Student: Which surface does this nanobody cover on its target, a Rap1a immunity protein domain-containing protein from Alphaproteobacteria?

The target sequence is: MVLAVALALAAALPARAQGPGDPFQAETVAAMQALCTADQGTADGKYAVGFCYGWIEGLGQFYQELLTDKRFDFPRVICAGRELSREEVRSQFVDWARRHPADAGRPALAGIVDAMKEEYPCR

The starting binder is: EVQLVESGGGLVQTGGSLRLSCTASGSISSFLAMGWYRQVPGTQYELVAGIYINGVILYEDSVKGRFTISRDNAKNTLYLQMNSLKPEDTGMYYCAGIYIRTFEDSWGQGTQVTVSS

A model of the two together, with the target as the first chain:
């Protein structure tokens, strides 16, 4: 009687899916700074800046939804007093990231929130 | 698909230096970031140094001041200058890039670095 041992392949979720890619994922201040400042003279650079604008637009719409839906009771923490263009936000984020190199590895969302709070503080 | 090939590994004494090269089969401008990773068998991969397309550089704390990452866009080559090498720097060193368009990564086959005491 032969026992068939089922090979449990721990599928090498390849080290490439988990391991070294983590620091390079487009989740950090450094990654979004690089996307937001790419050279638009190339197709890849235009794609990168388009991604940056989409990221900024999505964050702005999400934040606005949190403020207006009373179920969330979300505090206003960025006080511009007017609508901001995607380009204004991009330039302010990039300028902030350049002035804060120690924050390069922080979550990009944390960075842009800090950048916007610095530029548009609430009283 | 851009292919990455590492070279420059070898055996070196503690305190010595090595320069790793990573040559790409195509434009490295298609990467958002490139970097060097290392692994000792039985451990996880560790980012050693990374460089973003805009020139922002990150180093792992244990290599700061000893290692320098650089790139040559005209030659489609990434470098790692490793100075003041220590036995704990021993491992397989991989070149990797993450694509702008997909955030998928591309990896070389690795080059062995061995630092003898």

Tutor: It covers a loop carrying target P23 and F24, and helical patches around target A34, L35, D44 and Y47. All structures and binding effects here are computed, not measured in a laboratory. Numbering is sequential along each chain, and each trial mutates the best binder so far, the template.

Student: Binder L32 in CDR1 rests on target A34 and L35, while V56 in CDR2 grazes target A30 and Q33. What's the binding outcome of L32->D/V56->I?

Tutor: A large predicted reduction. No reliable pose emerges. Burying a charge against nonpolar residues is a plausible cause, though the mutations aren't separated.

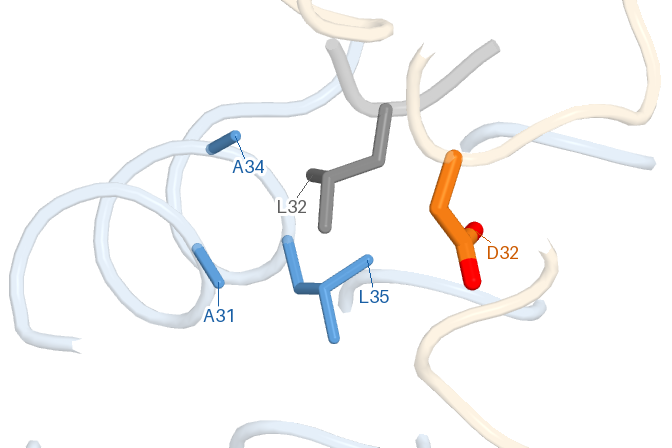
L32->D near target A31, A34 and L35, with the old side chain gray, the new one orange and target residues blue. Only one of the repeated predictions is pictured each time, with dashes for its possible hydrogen bonds; only those that persist from model to model count as bonds in the text.

Student: Binder Y52 in CDR2 hydrogen-bonds to the backbone of target P23 and meets target A30, A31 and A34. F103 in CDR3 contacts target A26, L35 and F51. Does Y52->F/F103->R weaken the interaction?

Tutor: No, it is predicted to tighten, and this becomes the template. F52 lies against the same proline and alanines, suggesting this nonpolar patch doesn't need the hydroxyl. R103 only brushes the old ring's partners.

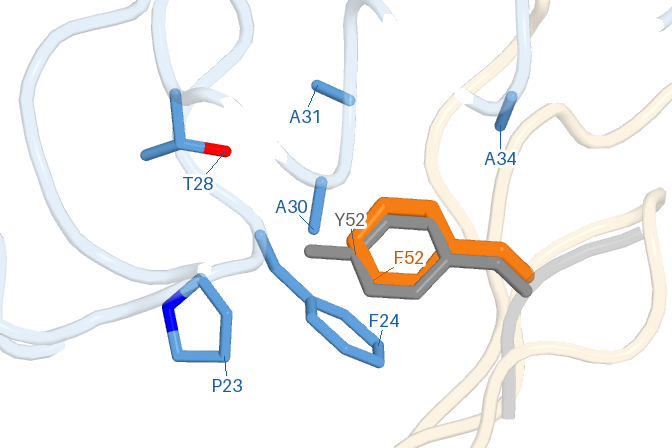
Y52->F among target P23, A30, A31 and A34.

Student: Binder F52 occupies that patch, and nearby N54 touches target A34. With F52->W/N54->G, is binding tightened or loosened?

Tutor: Loosened, by the look of the prediction. W52 reaches the same residues, and G54 loses contact, though binder I53 picks up target A34. The larger ring may add little while glycine slackens the loop.

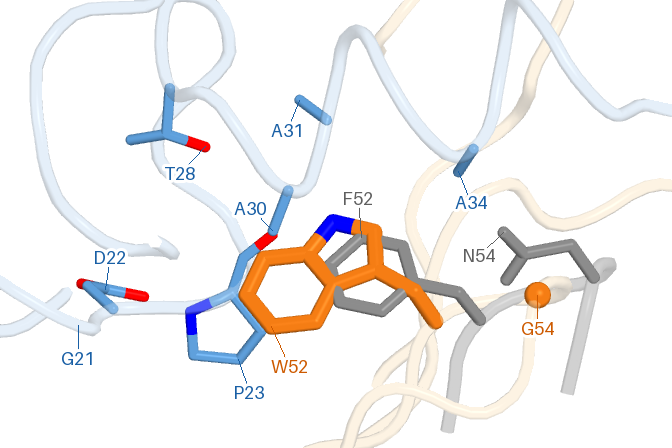
F52->W/N54->G beside target P23, A30, A31 and A34.

Student: Binder V56 skims target Q33, and R103 skims target A26, L35 and F51. Were the binder to carry V56->N/R103->T, how would it fare?

Tutor: On par with the template in the model, so neither mutation is kept. N56 stays peripheral, and T103 meets target A26. Gains and losses elsewhere may cancel.

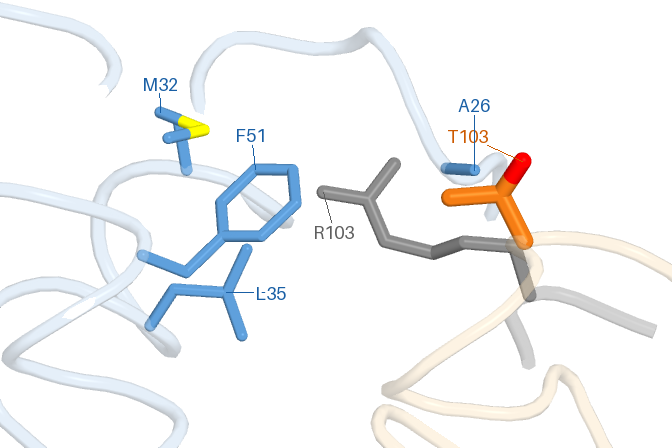
R103->T near target A26, L35 and F51.

Student: Binder L58 in CDR2 contacts target P23 and A104, while R103 has only those light contacts. True or false: L58->Y/R103->Y is predicted to bind less tightly than the template.

Tutor: True. Y103 reaches target A26, but Y58 keeps only target P23. Leucine may bridge the two target segments better.

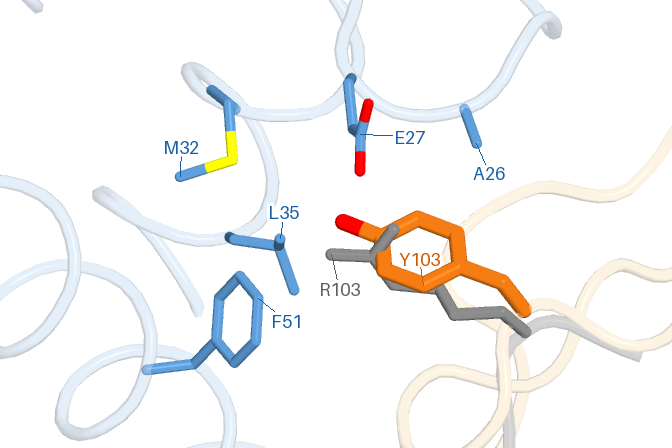
R103->Y near target A26, E27, L35 and F51.

Student: Binder G50 in CDR2 just reaches target F24, and N54 touches target A34. What's the outcome of G50->F/N54->A?

Tutor: A large drop in predicted binding, with no dependable pose. A ring at 50 probably takes space that target F24 needs.

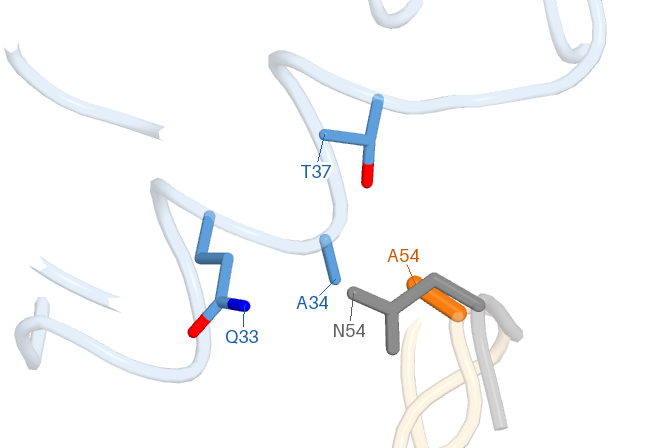
N54->A beside target Q33, A34 and T37.

Student: Binder N54 sits on target A34, and D105 in CDR3 forms a salt bridge with target R16. Does N54->D/D105->K weaken the interaction?

Tutor: No, the modelled interaction tightens, and both mutations join the template. D54 retains target A34. Contacts with target R16 disappear, while K105 pairs with target D22 and leans on target F24. The reversed charge plausibly suits that acidic loop, although D54 may contribute.

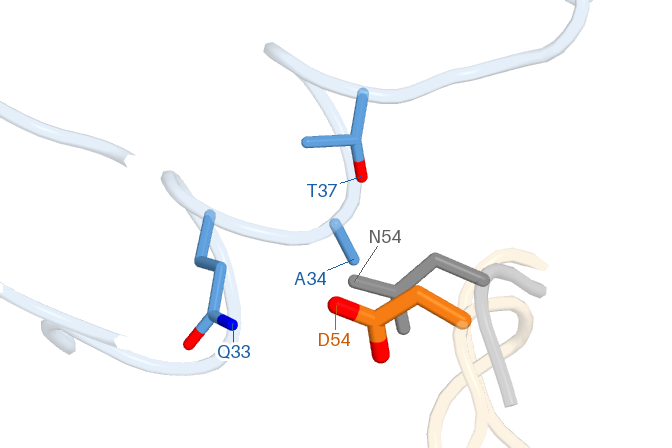
N54->D beside target Q33, A34 and T37.

Student: In CDR3, binder Y99 has no consistent partner. R101 forms a salt bridge with target D44 and hydrogen-bonds with target A43 and Y47. Does Y99->S/R101->K tighten or loosen binding?

Tutor: It loosens in the prediction. S99 remains unengaged, and K101 keeps only packing against target Y47. Charge alone seems a poor substitute for arginine's reach and hydrogen bonding.

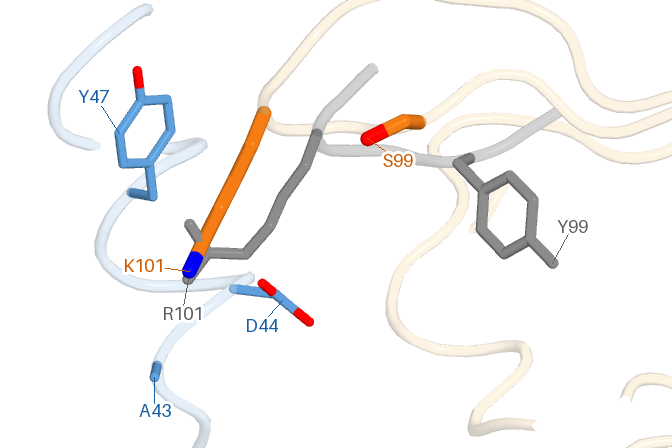
Y99->S/R101->K with target A43, D44 and Y47.

Student: Binder A33 in CDR1 touches target F24, and I100 in CDR3 touches target D44. How would A33->Y/I100->Y fare against the template?

Tutor: Far worse, the model suggests. It finds no convincing pose, perhaps because two bulky rings overfill closely fitted sites.

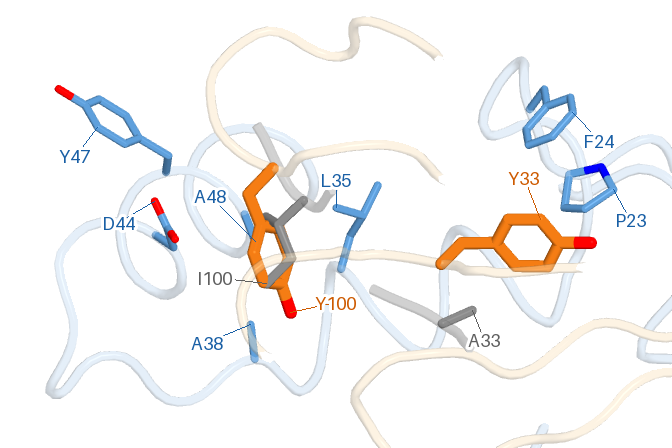
A33->Y/I100->Y with target F24, L35, D44 and A48.

Student: Binder L32 contacts target A34 and L35, and D54 shares that alanine. True or false: L32->F/D54->T lowers predicted affinity.

Tutor: True. F32 adds target A31 and T54 keeps target A34, but binder F52 loses target P23 and binder K105 loses target F24. The added bulk may nudge the binder off that loop.

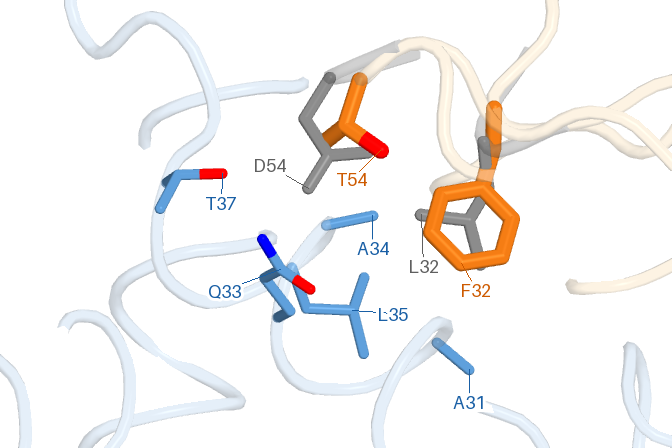
L32->F/D54->T near target A31, A34 and L35.

Student: Binder G50 grazes target F24, and R101 holds target A43, D44 and Y47. What does G50->I/R101->Y do to binding?

Tutor: Computed binding falls sharply. I50 contacts target F24, and Y101 lies against target D44 and Y47 without the salt bridge or hydrogen bonds. Crowding and lost polar bonds could both matter.

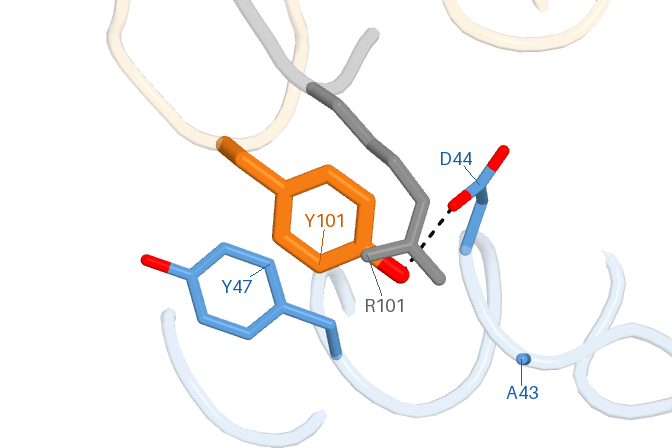
R101->Y beside target A43, D44 and Y47.

Student: Binder G35 in CDR1 lightly touches target F24, as R103 does target A26, L35 and F51. Does G35->R/R103->Y weaken the interaction?

Tutor: Yes, greatly in the prediction, leaving no trustworthy pose. Since Y103 permits a pose in its other trial, I suspect the long, charged R35 beside target F24.

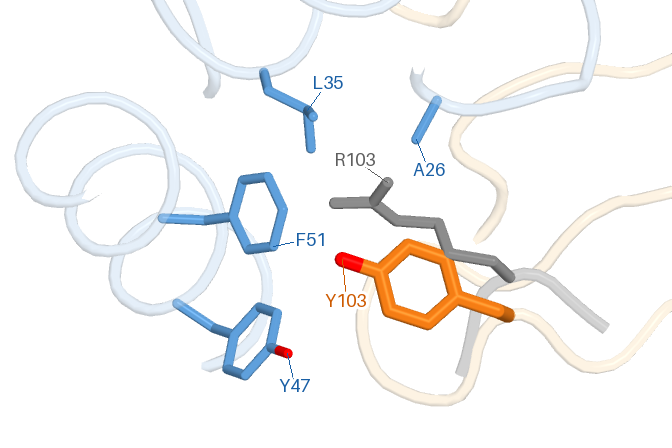
R103->Y near target A26, L35 and F51, with the variant laid onto the earlier design's pose.

Student: Binder I100 lies against target D44, while R101 bonds with that acid and with target A43 and Y47. With I100->T/R101->F, is binding tightened or loosened?

Tutor: Greatly loosened, by the look of the prediction, and the pose is uncertain. Phenylalanine cannot form arginine's salt bridge, and the smaller threonine may pack less well, so CDR3 probably loses its hold on this helix.

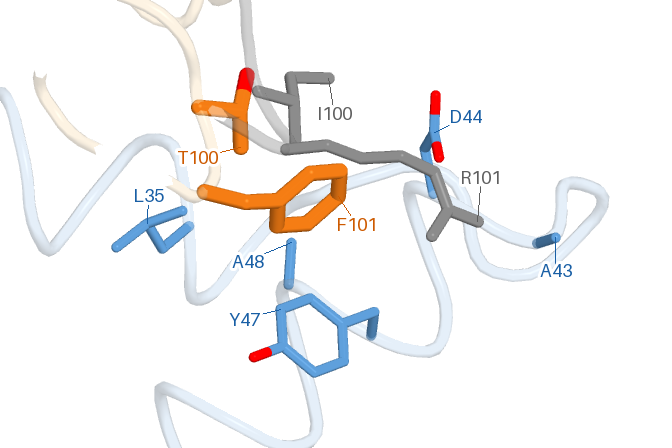
I100->T/R101->F near target L35, A43, D44, Y47 and A48.

Student: Binder R101 pairs with target D44, and K105 with target D22. How would a binder carrying R101->V/K105->V fare?

Tutor: Worse than the template, as modelled. V101 still touches target D44 and Y47, but V105 has no lasting contact. Losing both salt bridges is the likely cost.

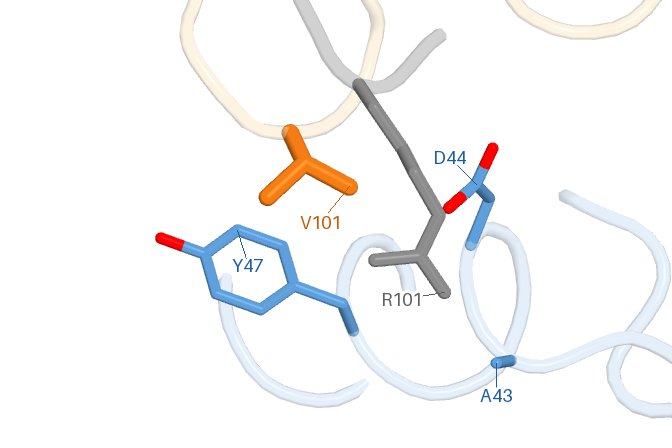
R101->V beside target A43, D44 and Y47.

Student: Binder F31 in CDR1 makes no regular contact, and I53 in CDR2 hardly reaches target A34. True or false: F31->L/I53->S is expected to bind less tightly.

Tutor: False; it is predicted to bind more tightly, so it becomes the template. Neither position gains a contact, leaving the result unexplained locally. Elsewhere, binder R103 and K105 gain hydrogen bonds to target Q25 while some packing is lost, so the effect may be indirect.

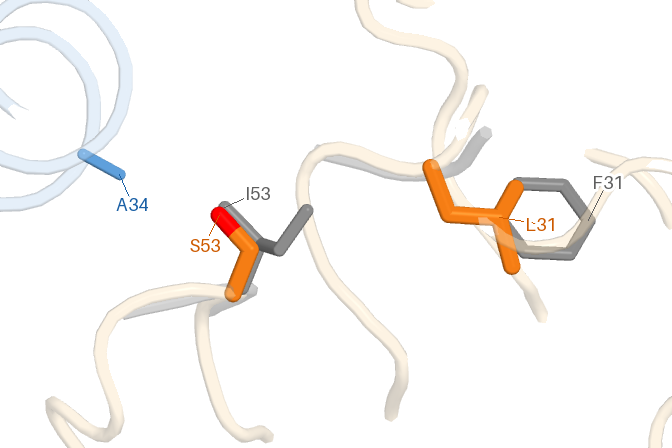
F31->L/I53->S with target A34.

Student: Binder I98 in CDR3 rests on target F24, and I100 on target D44 and A48. What's the binding outcome of I98->M/I100->K?

Tutor: A predicted reduction. M98 keeps target F24, but K100 retains only target D44, and the hydrogen bonds to target Q25 vanish. Branched isoleucines may brace CDR3 better than flexible chains.

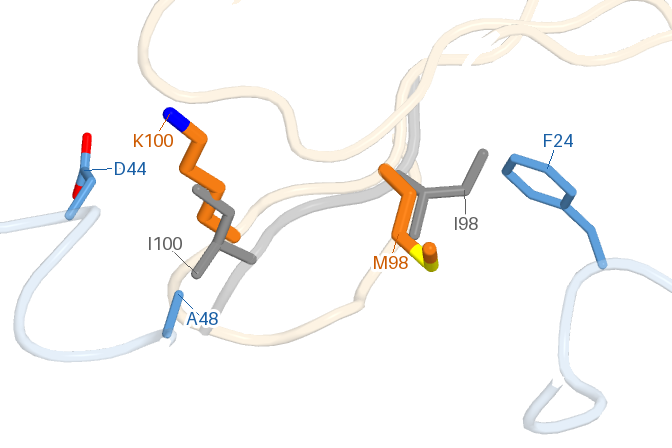
I98->M/I100->K near target F24, D44 and A48, with the old binder laid onto the new pose.

Student: Binder S30 in CDR1 brushes target D44, and G50 brushes target F24. Does S30->K/G50->L weaken the interaction?

Tutor: Yes, by a wide margin in the prediction. The binder sits differently, with K30 unengaged and L50 just reaching target A30. Again, bulk at 50 seems to leave too little room.

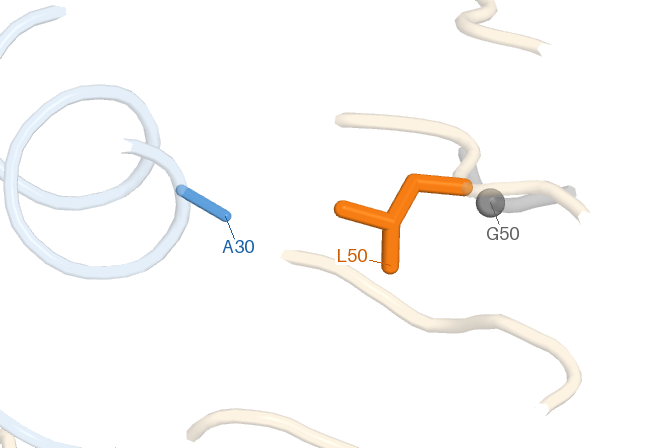
G50->L near target A30, with the old binder laid onto the new pose.

Student: Binder A33 meets target F24, and I100 meets target D44 and A48. With A33->L/I100->L, is binding tightened or loosened?

Tutor: Severely loosened in the model, with no credible pose. Enlarging A33 probably crowds target F24, but both trials there also change I100, so the cause remains uncertain.

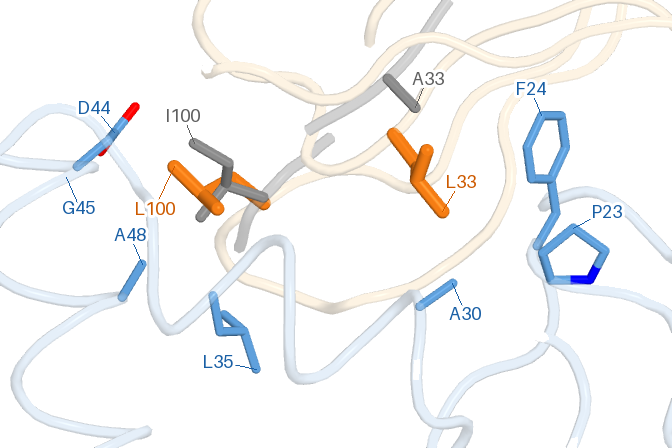
A33->L/I100->L with target F24, L35, D44 and A48.

Student: Which design comes out best overall?

Tutor: The one carrying F31->L/Y52->F/I53->S/N54->D/F103->R/D105->K, predicted to bind far better than the start, with a confidently modelled interface.

Its sequence is: EVQLVESGGGLVQTGGSLRLSCTASGSISSLLAMGWYRQVPGTQYELVAGIFSDGVILYEDSVKGRFTISRDNAKNTLYLQMNSLKPEDTGMYYCAGIYIRTREKSWGQGTQVTVSS

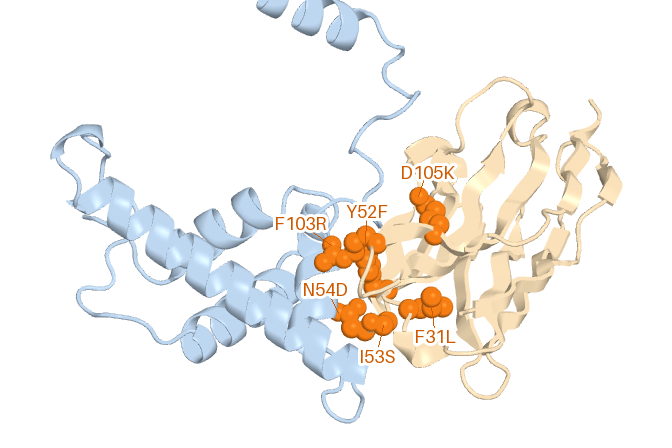
The whole final complex, with the target pale blue, the binder pale orange and side chains that differ from the start as orange spheres.

Student: What does this target want from a binder?

Tutor: The predictions favor a nonpolar cradle for target F24, built from binder A33, L47, F52, L58 and I98, with G35 and G50 leaving room. Binder L32, F52 and I100 cover the alanine-rich helices.

Around that core, they favor positive side chains facing acids: binder R101 with target D44, R103 with target E27, and K105 with target D22. Because the mutations come in pairs, individual roles remain inferences, but the predictions argue against bulk at binder 33, 35 and 50, charge at 32, and replacing I100 or R101.